Student: The target is a DNA alkylation repair enzyme from the Bacteroidota/Chlorobiota group: MLILLTWFQEAEKAADQAQQKKIYQLYLQNSTRVNNWDLVDLTAPGIVGAYLLAHPEEKKLLNTLVLSKNLWQQRIAMLATYPFIKVGQLSVALDVAQKLLFHPHDLMHKAVGWMLREVGKVDENVLLEFLRSHYQELPRTTLRYAIERFPEQQRKQLLLGNFT

The starting minibinder is: SAEEVYERIEELFGAGAFLFDSLEEAVDWAKYLFEDYIDEIDDEEEKKEFEEKMVEIIKEQMEKLKQ

Modelled complex:
Amino acid sequence: MLILLTWFQEAEKAADQAQQKKIYQLYLQNSTRVNNWDLVDLTAPGIVGAYLLAHPEEKKLLNTLVLSKNLWQQRIAMLATYPFIKVGQLSVALDVAQKLLFHPHDLMHKAVGWMLREVGKVDENVLLEFLRSHYQELPRTTLRYAIERFPEQQRKQLLLGNFT
Amino acid sequence: SAEEVYERIEELFGAGAFLFDSLEEAVDWAKYLFEDYIDEIDDEEEKKEFEEKMVEIIKEQMEKLKQ
Repeated sequence: MLILLTWFQEAEKAADQAQQKKIYQLYLQNSTRVNNWDLVDLTAPGIVGAYLLAHPEEKKLLNTLVLSKNLWQQRIAMLATYPFIKVGQLSVALDVAQKLLFHPHDLMHKAVGWMLREVGKVDENVLLEFLRSHYQELPRTTLRYAIERFPEQQRKQLLLGNFT
Repeated sequence: SAEEVYERIEELFGAGAFLFDSLEEAVDWAKYLFEDYIDEIDDEEEKKEFEEKMVEIIKEQMEKLKQ
């Protein structure tokens, strides 16, 4: 899977869109066989996120991955939103995060919380509104991860549900 | 072991350095990826040394990208 990331980077540098599409499709075909979280955390944004950002007509793939019963595909969906966050398209990440809030797996709680933290780096008020709106539904791990960059005293208030 | 983790960091960021716009972004990502390992280091001096080495490795990979 890391070799696919290197090939995708080379295809991007060469402006070879046909090769980018082939690598993207090959990555997705093998996504059910992924069993390593650190591998997914770089390949999902670097291949899937990068491709979907360049091809907005295919963004509905994120919903397909979210609705998958495969945990790895669900994590790919969440992490693929990172390039969208970086360019300020925060609603893409928030829509995926909202759909995954009730996920039972702790590794998904961490992934959702991590991307929400990245949203907050771009627009803190957007993060705070999302957390306020979903406070009763948020897993505690997700909330802790999302607010990690806040000062300690503010984190204590946010954990209690006090949003300002 | 620390050496195994350093090799993994080099491998991941060697392939993925292009994803990040700055060293600070890449290092933040790495701290998340390896937080369980970092949190298991009890000695504060050892933890600081590990994190400094991690930053050095990532910086080297990002500098290679500029070439």

All structures and effects of sequence changes here are computed predictions, not measurements.

Do the binder replacements G16A and Y32Q hurt or help binding?

Tutor: They are predicted to help greatly, and this design becomes the current lead. In binder helix 1, G16 only grazes target L5, whereas A16 rests against target L42. In helix 2, Q32 keeps the tyrosine's contact with target W114, loses target Y145, and trades a hydrogen bond to the target's K110 backbone for one to R117. Either replacement could explain the gain.

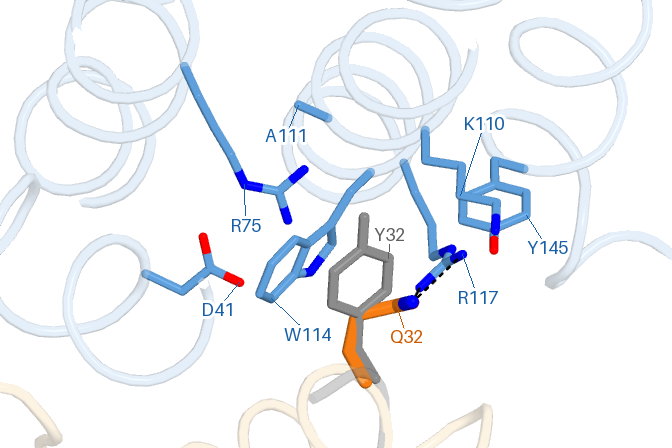
Y32Q near target K110, W114 and R117, with the old side chain gray, the new orange and target residues blue. Only one of the repeated predictions is pictured each time, with dashes for its possible hydrogen bonds; the discussion ignores those that don't recur across predictions.

Student: If the current lead carried I9V and Q32Y, would binding get stronger?

Tutor: No, it is predicted to weaken. Binder position 9 makes no lasting target contact either way. Y32 gives up the bond to target R117, while binder W29 loses its bond to target D41's backbone and its contact with M115.

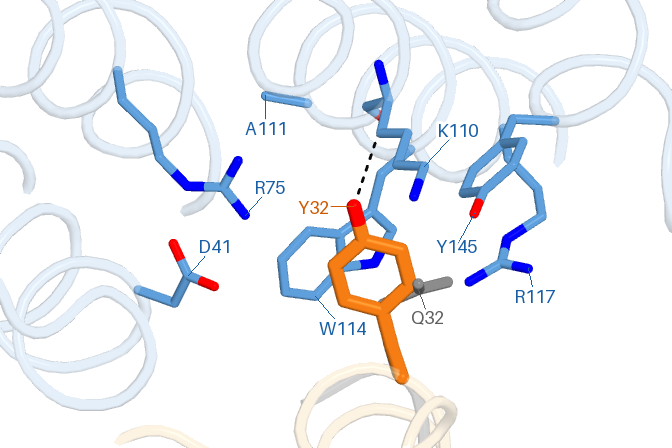
Q32Y among target D41, W114, R117 and Y145.

Student: Do A15W and E35V do anything to binding?

Tutor: Yes, they sharply weaken predicted binding. In helix 1, W15 adds target I3 and T6 to alanine's contact with L2. In helix 2, valine cannot keep glutamate's hydrogen bond to target Y145. Touching more residues does not guarantee a better design.

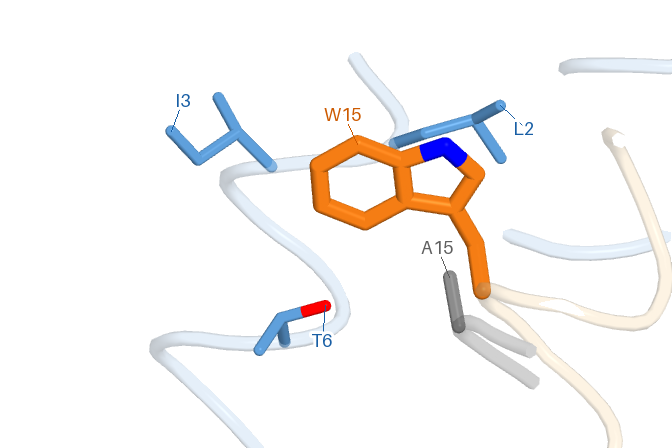
A15W beside target L2, I3 and T6.

Student: What do you predict for complex formation with L19M and E25R?

Tutor: It is predicted to be strongly disfavoured, with no reliable bound arrangement. In the current lead, L19 touches target P45, while E25 hydrogen-bonds to target Y82 and pairs with K86. Arginine might repel that lysine, though methionine may also contribute.

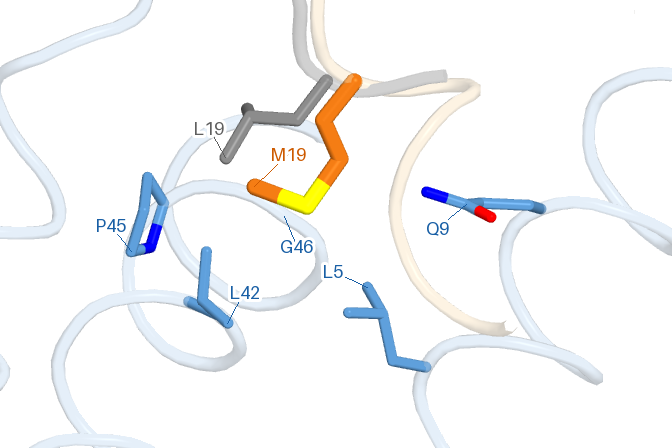
L19M overlaid on the current lead's pose, near target L42, P45 and G46.

Student: What is your verdict on E4A with Q32Y: help, hindrance or neither?

Tutor: A predicted hindrance. Position 4, in binder helix 1, has no consistent target contact. Y32 lies against target W114 and Y145 but again lacks the R117 bond, the likelier cause.

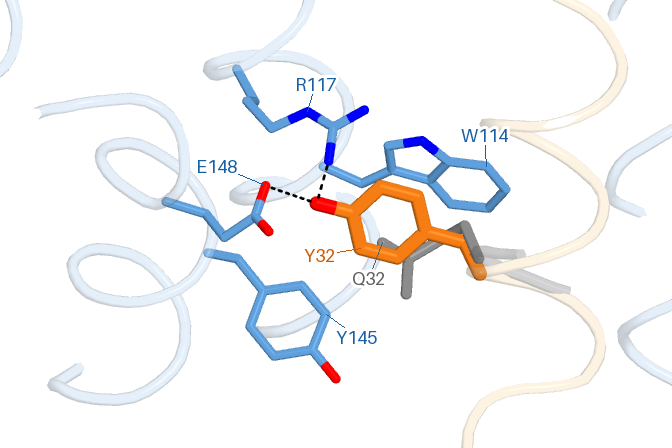
Q32Y near target W114, R117, Y145 and E148.

Student: Do W29R and Q32Y damage binding?

Tutor: They do; predicted binding suffers badly, and the binder's placement becomes uncertain. Helix 2's W29 normally nestles among target P45, L79, Y82, W114 and M115 and bonds to D41's backbone. Arginine probably suits this largely nonpolar pocket poorly, compounding the loss of binder Q32.

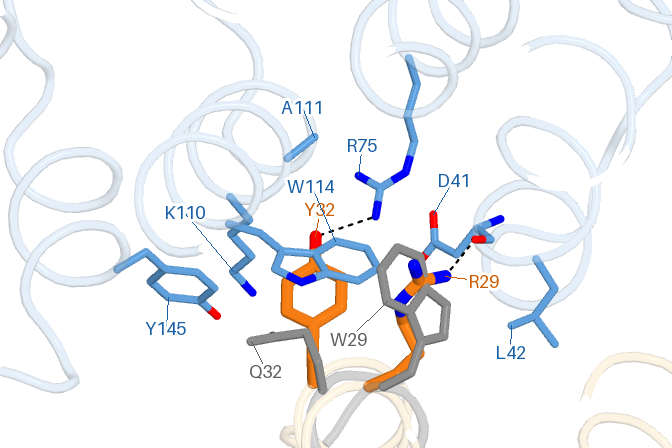
W29R and Q32Y with target D41, L42, W114 and Y145.

Student: Do R8F and A15W hurt or help?

Tutor: They hurt predicted binding severely, leaving no trustworthy complex. In helix 1, phenylalanine cannot reproduce R8's salt bridge to target D38, and tryptophan may crowd the spot where alanine meets target L2.

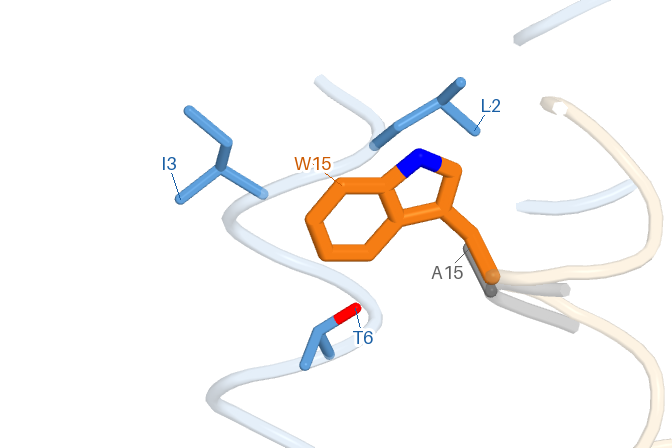
A15W alongside target L2, I3 and T6.

Student: If the binder carried L19G and D21P, would it bind more tightly?

Tutor: No, it is predicted to bind far more weakly, with no well-defined position on the target. In the current lead, both residues hold target K86: L19 through a backbone hydrogen bond at the end of helix 1, and D21 through a salt bridge from the following loop. Glycine removes the side chain that meets target P45, while proline removes the charge and may distort the loop.

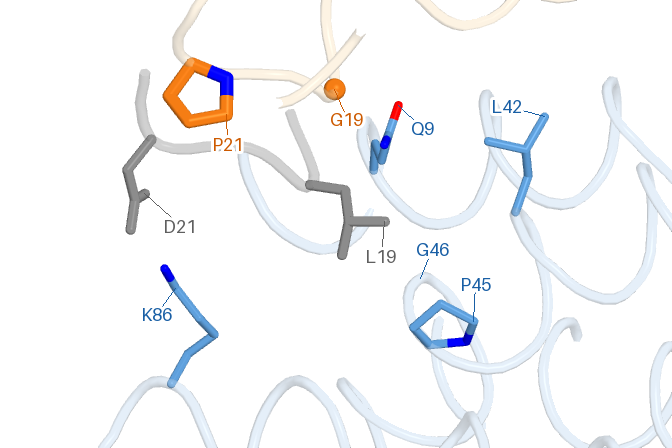
L19G and D21P near target L42, P45, G46 and K86.

Student: Do F18Y and L65Y make any difference to binding?

Tutor: Yes, they greatly strengthen predicted binding, so both join A16 and Q32 in the current lead. Helix 1's F18 touches only target Q9; Y18 reaches target L5, F8, Q9, E12 and G46. Its backbone bonds to Q9, and its hydroxyl to G46's backbone. In helix 3, where leucine has no steady contact, Y65 leans on target Q9 and makes a backbone hydrogen bond to K13.

Nearby, binder G14 gains a backbone bond to target Q9, and binder A15 moves from target L2 to L5 and T6, although binder A16 loses target L42. Tyrosine's ring and hydroxyl plausibly suit this partly polar surface, but the credit belongs to the pair.

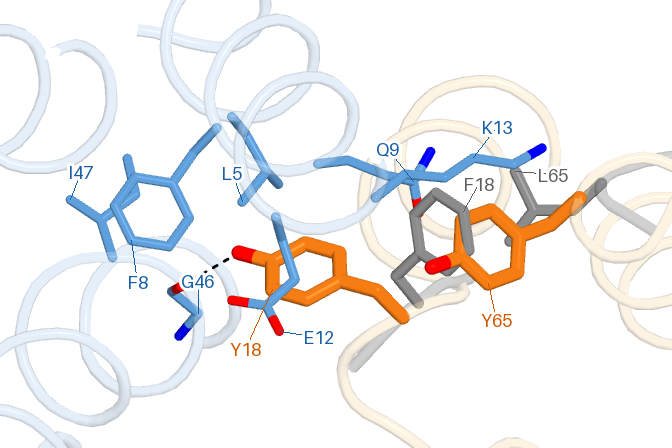
F18Y and L65Y near target L5, F8, Q9, E12, K13 and G46.

Student: Do L12V and E35M change binding at all?

Tutor: Yes, they are predicted to weaken it. In helix 1, the shorter V12 keeps target L42 but no longer reaches D38. Methionine at binder position 35 escapes a like charge, target E148, yet forfeits the hydrogen bond to target Y145.

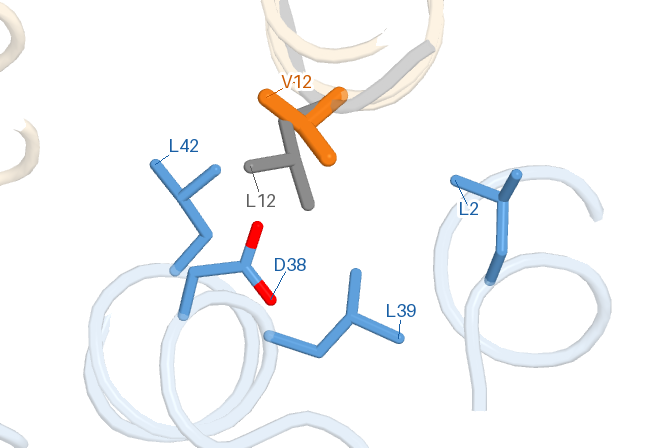
L12V beside target L2, D38, L39 and L42.

Student: How should Q32Y and Y65L affect complex formation?

Tutor: It is predicted to be heavily disfavoured. Y32 drops the bond to target R117, and L65 lets go of target Q9 and K13. Binder G14 and A15 also lose their new contacts although Y18 remains, suggesting that Y65 helps seat helix 1.

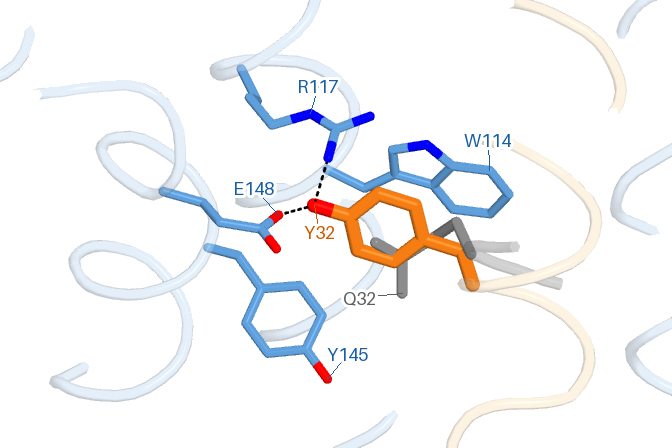
Q32Y beside target W114, R117 and Y145.

Student: Are A15L and L33R a help, a hindrance or neither?

Tutor: A major predicted hindrance, with no dependable placement. Leucine enlarges binder A15, which fits against target L5 and T6. Helix 2's L33 lies against target D38 and D41; arginine looks complementary to those acids, but may not fit. The two effects cannot be separated.

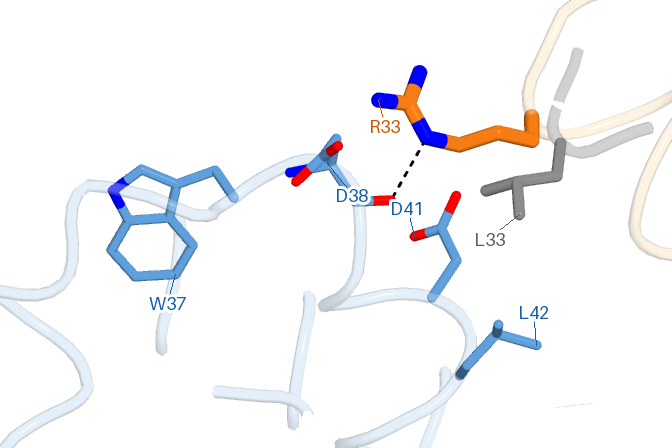
L33R among target W37, D38, D41 and L42.

Student: Assess whether A15Y and D21Q damage binding.

Tutor: They do; modelled binding suffers greatly. Y15 touches target L2 and T6 instead of L5 and T6, and binder G14 and A17 lose their backbone bonds to target Q9, as though bulk displaces the helix. In the binder's loop, neutral Q21 cannot keep the salt bridge to target K86.

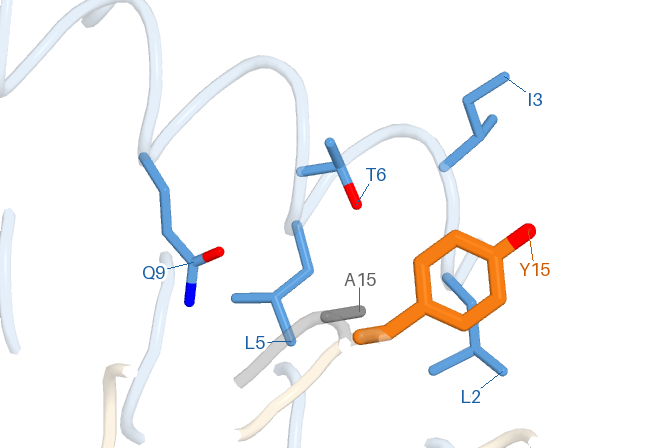
A15Y near target L2, L5, T6 and Q9.

Student: Say whether R8Y and W29D hurt or help.

Tutor: They are expected to hurt greatly, and no convincing complex emerges. Tyrosine removes the charge that pairs with target D38. Small, charged aspartate probably cannot fill tryptophan's place among target P45, Y82, W114 and M115.

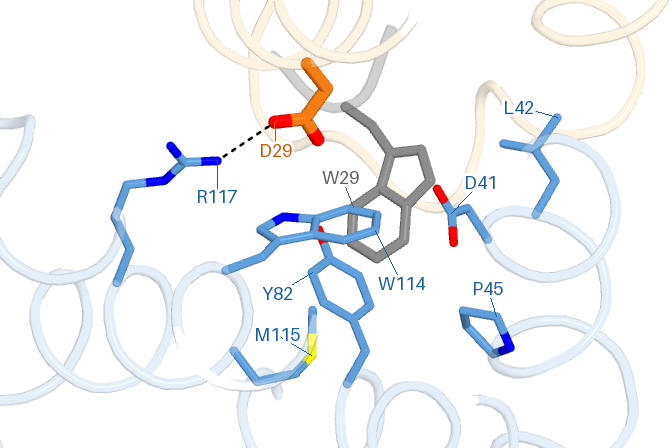
W29D among target D41, P45, Y82, W114 and M115.

Student: Would E25F and D36F strengthen binding?

Tutor: No, predicted binding falls steeply, and the bound arrangement is unclear. Both sit in binder helix 2, where D36 has no steady target partner. Losing E25's polar links to target Y82 and K86 is the more evident explanation.

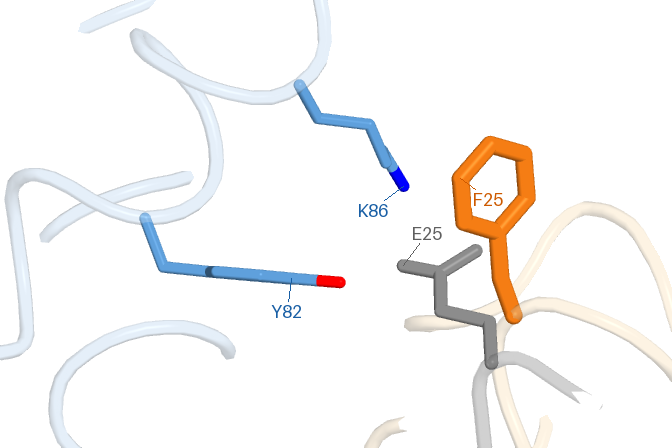
E25F beside target Y82 and K86.

Student: Do Q32Y and K66R have any effect?

Tutor: Yes, they greatly weaken predicted binding. Neither residue at helix 3's position 66 steadily engages the target. Y32 again sacrifices the bond to target R117, and binder Y18 loses target L5 and F8, so the disturbance may spread across the interface.

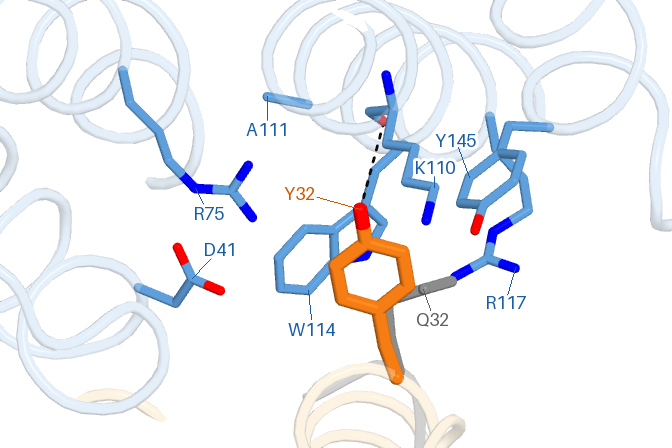
Q32Y with target K110, W114, R117 and Y145.

Student: Predict the outcome of L19K and D28E on complex formation.

Tutor: It is predicted to be strongly disfavoured. Helix 2's E28 preserves the salt bridge to target K121. At the end of helix 1, K19 gains a salt bridge to target E12 and a bond to G46's backbone, but loses target P45 and K86. Binder G14 also loses target Q9, and binder A15 slips from target L5 and T6 to L2, so the new bonds may come at the cost of the helix's seating.

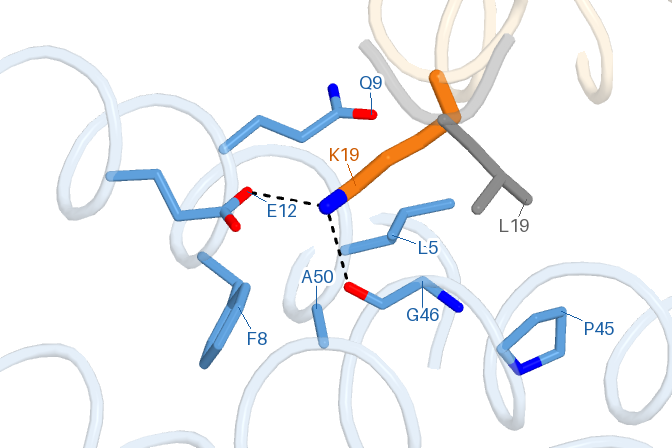
L19K near target Q9, E12, P45 and G46.

Student: And your verdict on A17L with L19V?

Tutor: A large predicted hindrance, without a credible bound structure. In the current lead, the backbones of A17 and L19 bond to target Q9 and K86 respectively, and L19 covers target P45 and G46. Extra bulk at 17 or a shorter, branched residue at 19 could upset that fit.

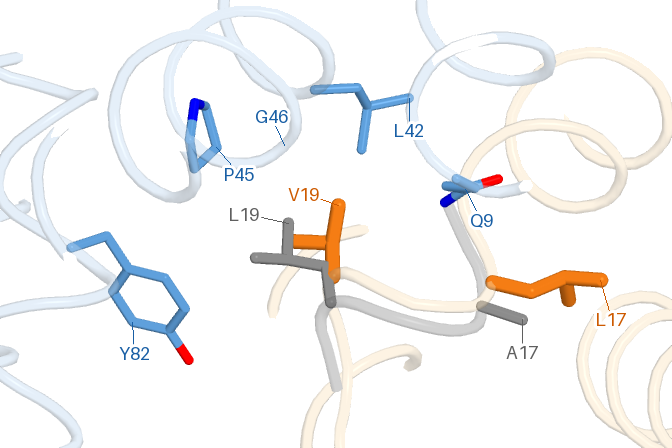
L19V and A17L near target Q9, P45 and G46.

Student: Which design ranks best overall?

Tutor: The one carrying G16A, F18Y, Y32Q and L65Y, which has a confidently modelled interface and ranks far above the start: SAEEVYERIEELFGAAAYLFDSLEEAVDWAKQLFEDYIDEIDDEEEKKEFEEKMVEIIKEQMEKYKQ

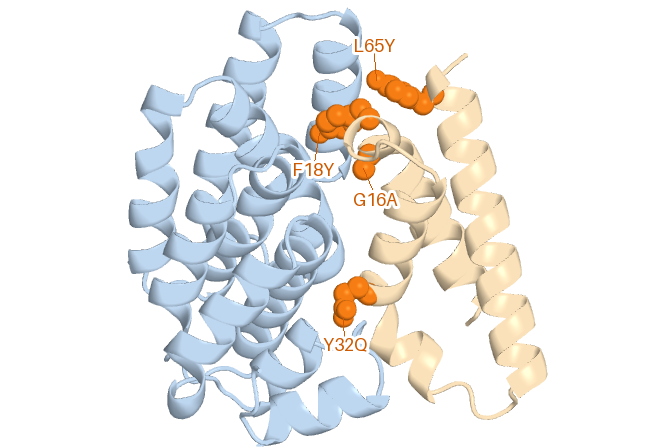
The whole complex, with the target pale blue, the binder pale orange and side chains differing from the start as orange spheres.

Student: What does this target want from a binder?

Tutor: The predictions favor tryptophan at binder position 29, in the pocket around target Y82 and W114, and glutamine at 32, reaching target R117. They favor tyrosines at 18 and 65 around target Q9, leucines at 12, 19 and 33, and small alanines at 15 to 17. Polar partners complete the interface: binder R8 with target D38, binder D21 and E25 with target K86, binder D28 with target K121, and binder E35 with target Y145.

They argue against bulk at 15, charge at 29, tyrosine at 32, replacing the leucine at 19, and breaking those polar pairs. Because the replacements come two at a time, each single-position preference remains an inference.